Mutational analysis of a minibinder against a bifunctional aldehyde dehydrogenase/enoyl-CoA hydratase

An arginine on a target loop, met by a cluster of binder carboxylates, marks this site on the bifunctional aldehyde dehydrogenase/enoyl-CoA hydratase of Alphaproteobacteria. All structures and outcomes here are computed rather than measured.

Target sequence: MKDVLRTTGFYFDEVEIGARFETRSRTVTEADLVGFCNLMWMTESLFTDTEHARDGAAAHGRVVPGVMVYAMAEGLLTHTMEGTGLAFLHADFSVKGPTFVGDTIHVEVEIIEARLTSRPGRGLVRSRNRVLKADGSECIVYEPLRMLRQLNATQ

Starting 83-residue binder: MSFDELEQLAEEIIRLLISPGFDPDNDKDMDKFEDILDKILEFGDEDIREAMSNAAQNIAANVKDPKKRQMIMIHATRPVEGH

Co-folded model of the target and the binder:
Amino acid sequence: MKDVLRTTGFYFDEVEIGARFETRSRTVTEADLVGFCNLMWMTESLFTDTEHARDGAAAHGRVVPGVMVYAMAEGLLTHTMEGTGLAFLHADFSVKGPTFVGDTIHVEVEIIEARLTSRPGRGLVRSRNRVLKADGSECIVYEPLRMLRQLNATQ
Amino acid sequence: MSFDELEQLAEEIIRLLISPGFDPDNDKDMDKFEDILDKILEFGDEDIREAMSNAAQNIAANVKDPKKRQMIMIHATRPVEGH
Repeated sequence: MKDVLRTTGFYFDEVEIGARFETRSRTVTEADLVGFCNLMWMTESLFTDTEHARDGAAAHGRVVPGVMVYAMAEGLLTHTMEGTGLAFLHADFSVKGPTFVGDTIHVEVEIIEARLTSRPGRGLVRSRNRVLKADGSECIVYEPLRMLRQLNATQ
Repeated sequence: MSFDELEQLAEEIIRLLISPGFDPDNDKDMDKFEDILDKILEFGDEDIREAMSNAAQNIAANVKDPKKRQMIMIHATRPVEGH
């Protein structure tokens, strides 16, 4: 048991300001969009009608809500907090461009803040997260603040 | 502490996090947050997950700003702890 490889996320001790990583990619599917919009009661034509015109630009199908892109980004990052994440405290996100069904996205992360609190056993980490399409264009950008366990204080 | 008390703590911490004035750089705000968090962490992971989900649903039902409601639902129905 003690020789089993661990699949936990990052402890606070392992995080350095300026460190960077990327997630796996995920293609946004119609099933994802329909499920999210039904769950969240987001039933406007913009999300539900493949023939919906948008501001004179050529339609690429149904637009994905920005909050859905945010939710999928957080899903792609879940493994980085497995067993080590204690809290999600704050984020604002900025929509940088539209995301459509069929787009493939991933997250680039840079650690921009890492500090202890007054309490033992954990610290606060802020990152800059860029959600990118395959062509490198940005879908959203956000800077989440998370609390992570310390390795030496939690074991 | 009972599960009902855990649910009350879960509602309290979510309300604190979504309040317009909450500032993680403010020592008093962080002390309040960490006082509540320490109490929640005395419970088991399964109970914490259930209580956080229930609290998020209850709070989101009464939040009028759609984006704020959606953010509450996204974070609290997905465990923030990887336990």

Binder helix 2 faces that arginine, Arg119, and nearby target strands, while helix 4 lies against target Tyr70. Each step mutates the template, the best design so far, which changes only when a variant outranks it.

Step 1 makes M73I at a helix 4 methionine with no stable target contact. The variant is inferior by the score. Isoleucine also stays clear of the target, and although binder Phe33 loses target Met147, the local contacts offer no explanation.

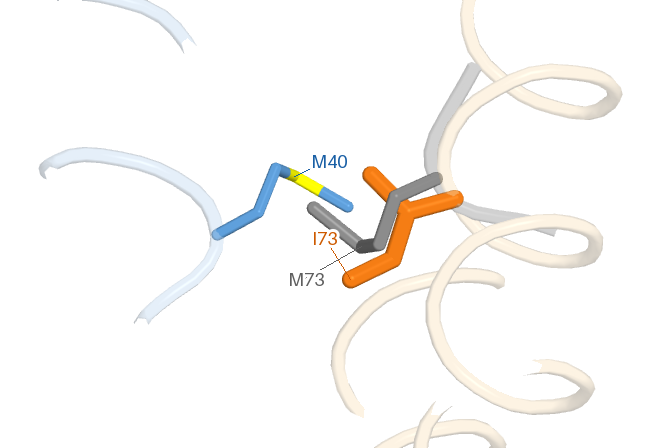
M73I is shown near target Met40, with the old side chain gray, the new one orange and the target blue. Dashes in these pictures mark polar contacts in a single prediction; a bond that most other predictions lack is treated as absent in the text.

Step 2, F22Y/L41S, replaces binder Phe22, which has no lasting contact, and Leu41, which rests on target Leu86. By the score, the pair is inferior. The tyrosine grazes target Leu89, and the serine leaves Leu86. Lost hydrophobic packing is a plausible cause, though neither mutation is isolated.

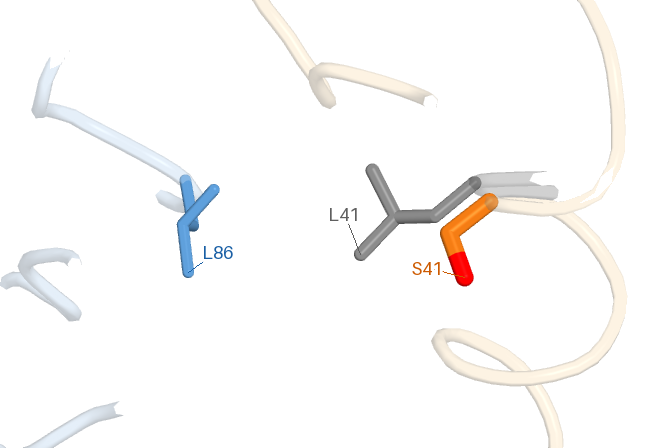
L41S is shown with target Leu86.

Step 3 introduces M30L where methionine lies against target Leu89. The score is essentially unchanged. Leucine sits on target Thr117 and Leu124 instead, apparently an even exchange.

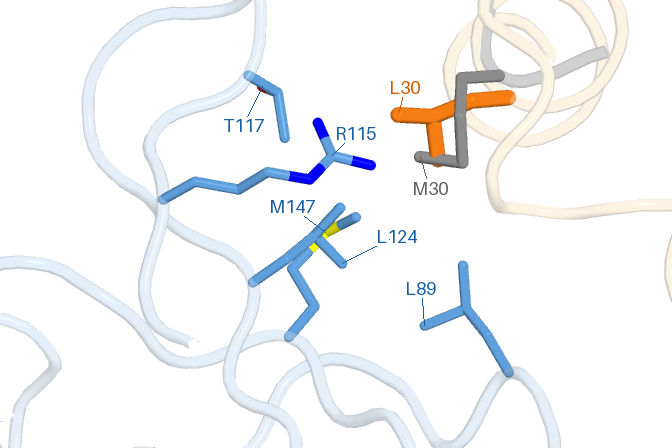
M30L is shown with target Leu89, Thr117 and Leu124.

Step 4 tests F22N alone, at the loop phenylalanine lacking a steady partner. The result is far inferior by the score. No reliable binding arrangement is predicted, suggesting that phenylalanine supports the shape of the binder's own loop.

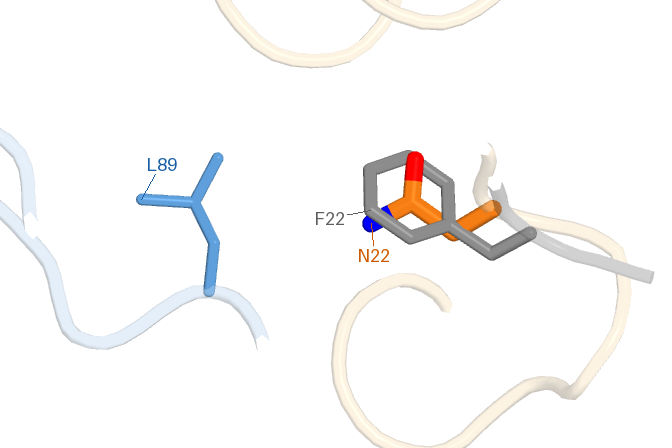
F22N is shown with target Leu89.

In step 5, E34Q alters a glutamate that hydrogen-bonds to target Thr117, pairs with Arg122 and packs against Arg119 and Met147. It scores about level with the template. Glutamine retains the packing and hydrogen-bonds to both Thr117 and Arg122, so the charge itself seems dispensable.

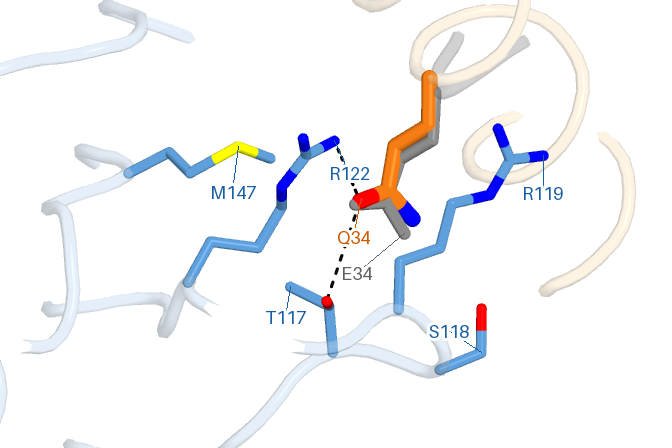
E34Q is shown with target Thr117, Arg119, Arg122 and Met147.

Step 6 combines D35A/L41T/R78N/E81R. In the template, the aspartate pairs with target Arg119 and the leucine covers Leu86, while the arginine and glutamate brush the target near Glu74 and Gly85, respectively. The combination is inferior by the score. The binder shifts, its new asparagine hydrogen-bonding to target Tyr70, Glu74 and Arg146, and its new arginine's backbone to Leu86. These gains may not repay the lost salt bridge, leucine packing and earlier contacts with Tyr70.

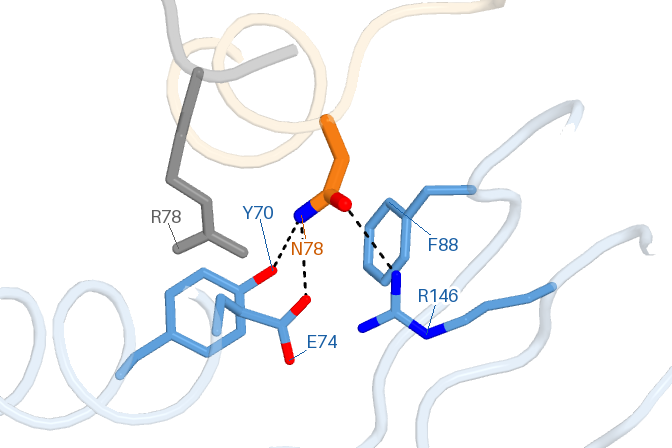
R78N is shown with target Tyr70, Glu74, Phe88 and Arg146, the old binder overlaid on the new pose.

Step 7, Q70V/M73L, changes a glutamine that skims target Met40, Met42 and Val67, and the noncontacting methionine. This variant is superior by the score and becomes the template. Valine nestles against target Phe36, Met40 and Val67, while the leucine makes no stable contact. Binder Pro66, Lys67 and Ile74 also gain packing. A nonpolar side chain probably suits this hydrophobic patch better than an amide.

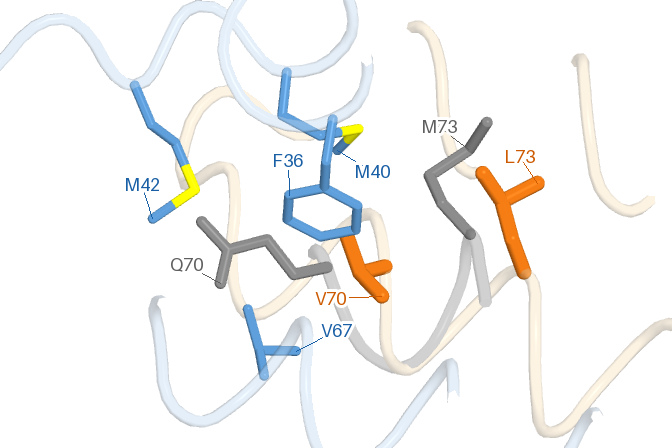
Q70V/M73L is shown with target Phe36, Met40, Met42 and Val67.

Step 8 applies K67W/M71I, where lysine touches target Val67 and Phe93, and methionine touches Tyr70 and Phe93. The score rates it inferior. Tryptophan adds target Gly66, but isoleucine loses Phe93 and binder Ile74 leaves target Glu74. The altered shapes may seat helix 4 less well.

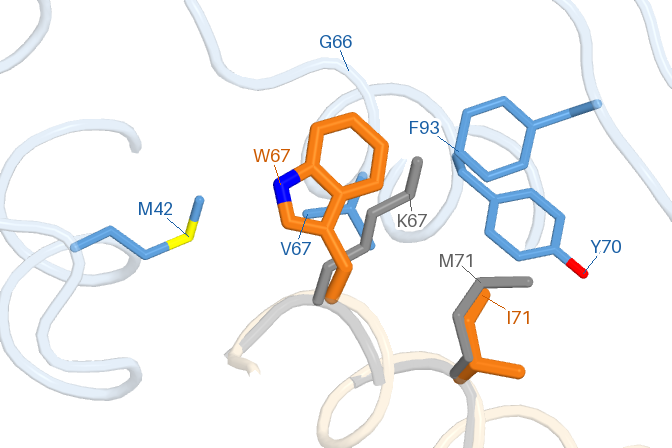
K67W/M71I is shown with target Gly66, Val67, Tyr70 and Phe93.

Step 9, V70Q, reverts the valine lying on target Phe36, Met40 and Val67 while retaining binder Leu73. The reversion is inferior by the score. Glutamine reaches only target Met40 and Met42, and the neighboring packing gained in step 7 disappears. This isolates the valine as a contributor to that gain.

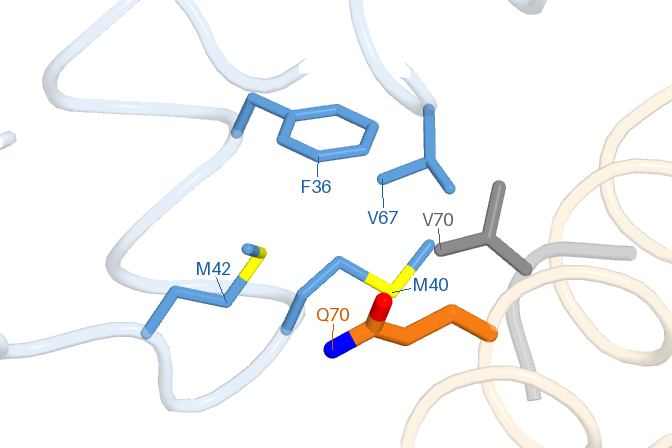
V70Q is shown with target Phe36, Met40, Met42 and Val67.

In step 10, E34F/K67R replaces the glutamate bonded to target Thr117 and Arg122 and the lysine on target Val67 and Phe93. It proves inferior by the score. Phenylalanine packs without those polar bonds, arginine loses Val67, and binder Asp31 releases target Arg119. A disrupted polar network is a likely factor.

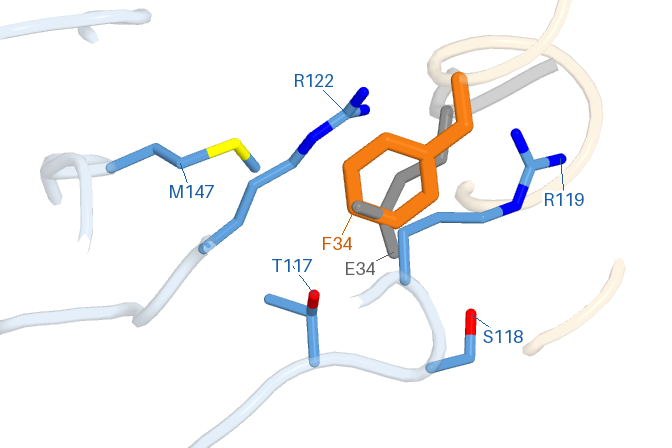
E34F is shown with target Thr117, Arg119, Arg122 and Met147.

Step 11 makes H75Y at a histidine that hydrogen-bonds to target Tyr70 and lies against it and Phe88. Tyrosine is inferior by the score. It keeps only Phe88, perhaps because the larger ring cannot match histidine's fit.

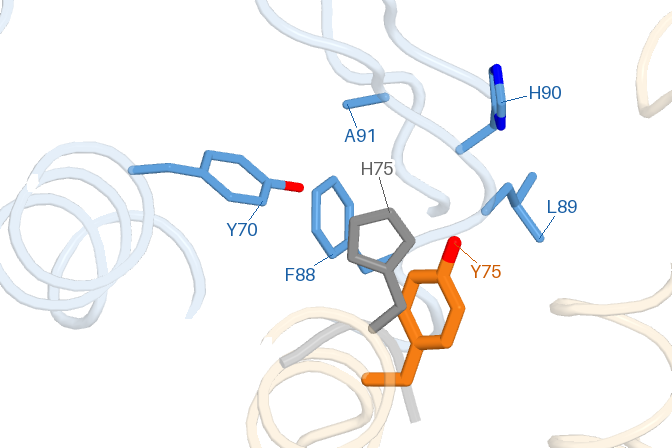
H75Y is shown with target Tyr70 and Phe88.

Step 12, D31Q/E34F, changes carboxylates paired with target Arg119 and Arg122, respectively. By the score, this design is inferior. Glutamine only brushes the target loop, and phenylalanine packs without hydrogen bonding. Together with step 5, this suggests that binder position 34 needs polarity, although E34F is never tested alone.

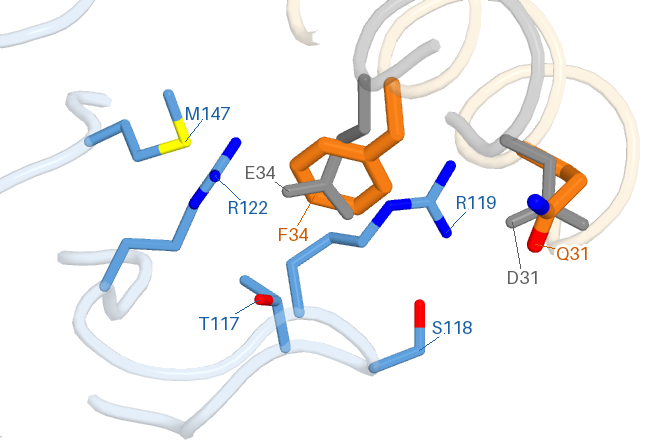
D31Q/E34F is shown with target Thr117, Arg119 and Arg122.

Step 13 combines E34P/R69K/V70S/H75R. On the target, the old residues engage the Thr117 region, Met40, the Phe36 patch and Tyr70, respectively. The variant is far inferior by the score, and its placement cannot be predicted with confidence. Proline may distort helix 2 and serine may forfeit hydrophobic packing, but the effects cannot be separated.

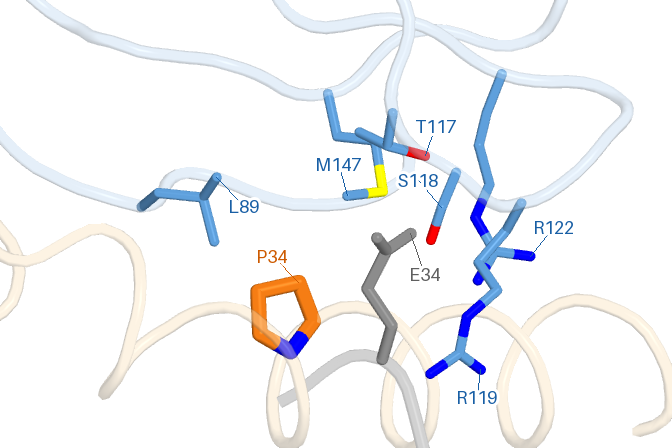
E34P is shown with target Thr117, Arg119 and Arg122, the variant overlaid on the earlier pose.

Step 14, F33Y/M71F, alters a phenylalanine on target Ala87, Leu89 and Met147 and the methionine on Tyr70 and Phe93. Variant and template are comparable by the score. Tyrosine gives up Met147, and the new phenylalanine only grazes target Tyr70 and Ala91. Binder Leu37 picks up Met147, possibly compensating.

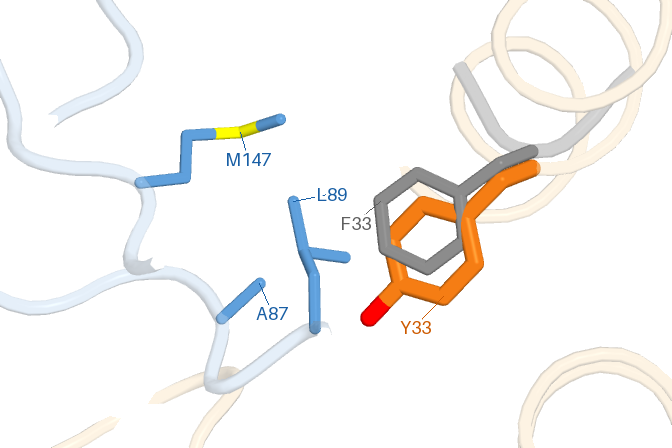
F33Y is shown with target Ala87, Leu89 and Met147.

Step 15 introduces M30L/M71Q/V80A/E81Q. Binder Met30 touches target Leu89 and Leu124, and binder Met71 touches target Tyr70 and Phe93. The valine skims target Gly85 and Leu86, while the glutamate shares a backbone hydrogen bond with Gly85 and sits near target Glu82. The set is superior by the score and is carried forward. Leucine moves to target Thr117 and Leu124, binder Gln71 and Ala80 have no stable contacts, and binder Gln81 touches only lightly. Elsewhere, binder Lys67 pairs with target Asp92, and binder Lys64 and Val70 gain packing. Relief of charge repulsion near Glu82 may help, but no single mutation can be credited.

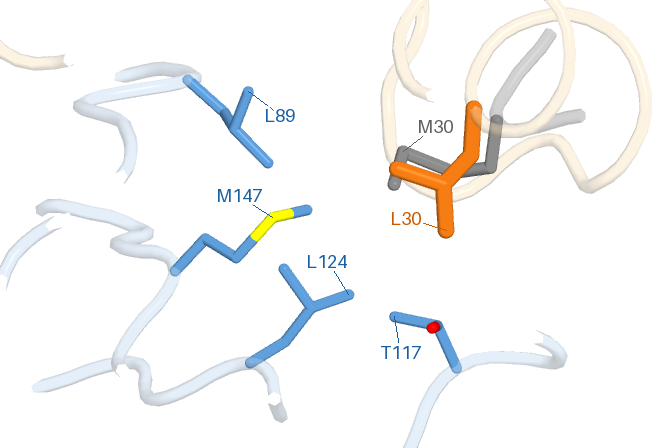
M30L is shown with target Leu89, Thr117, Leu124 and Met147.

Step 16 applies F22V/D25E/D31R/V70I. Binder Phe22 grazes target Leu89, Asp25 pairs with target Arg115 and Arg126, Asp31 pairs with target Arg119, and Val70 occupies the hydrophobic patch. The score places the variant far inferior. Valine makes no steady contact, glutamate loses Arg115, and arginine scarcely reaches Arg119, while isoleucine keeps its packing and adds target Met40. Charge reversal beside Arg119 and removal of binder Phe22 are both plausible causes.

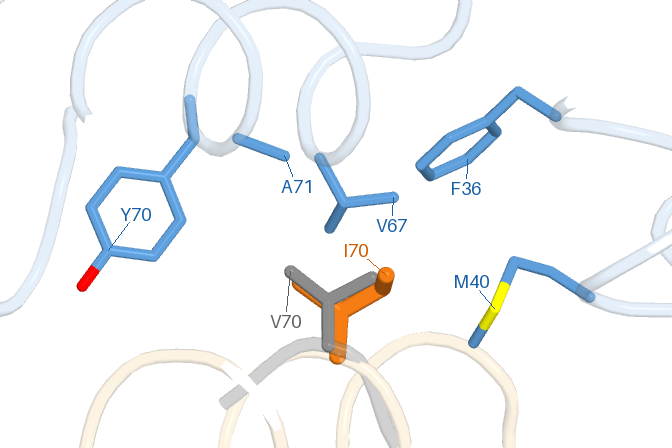
V70I is shown with target Phe36, Met40, Val67 and Tyr70.

Step 17 makes P79V at a loop proline resting on target Leu86 and Ala87. Superior by the score, the variant becomes the template. Valine only brushes Leu86, but binder Ala80 and Gln81 gain hydrogen bonds to the target backbone at Leu86 and Thr78, and binder Glu34 gains one with target Arg119. Removing proline's constraint probably lets the tail settle against the target.

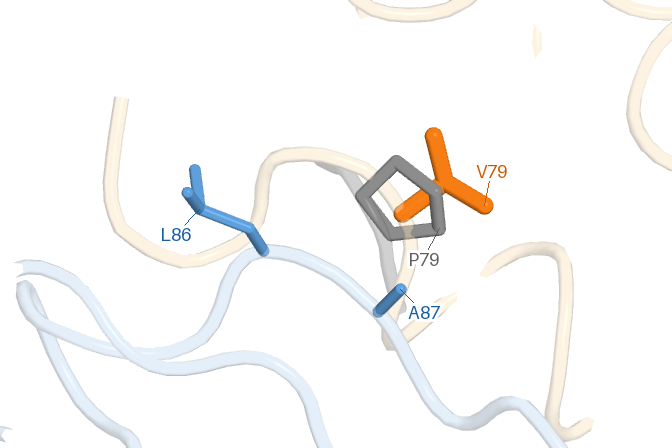
P79V is shown with target Leu86 and Ala87.

The best design carries M30L/Q70V/M71Q/M73L/P79V/V80A/E81Q. It is far superior to the start by the score, and its interface is predicted with confidence.

Final sequence: MSFDELEQLAEEIIRLLISPGFDPDNDKDLDKFEDILDKILEFGDEDIREAMSNAAQNIAANVKDPKKRVQILIHATRVAQGH

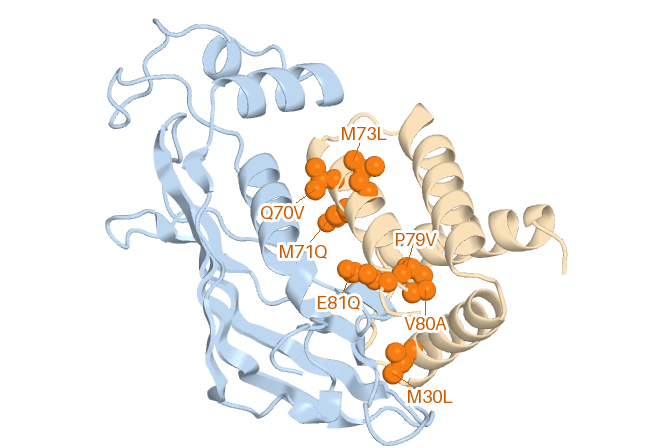
The final complex is shown with the target pale blue, the binder pale orange and side chains that differ from the start as orange spheres.

The predictions favor acidic residues at binder positions 25, 31, 35 and 38, facing the target's arginines, with glutamate or glutamine at 34. Hydrophobic binder residues Leu17, Leu30, Phe33 and Leu41 cover the target strands. On helix 4, they favor a compact nonpolar residue at 70, histidine at 75 and, less certainly, lysine at 67, whereas 71 appears more tolerant. The favored tail lacks proline at 79 and hydrogen-bonds to the target backbone. The predictions argue against replacing binder Phe22, a polar residue at 70 and isoleucine at 73. On evidence from combined mutations only, they also discourage positive charge at 31, phenylalanine or proline at 34, and small polar residues at 41.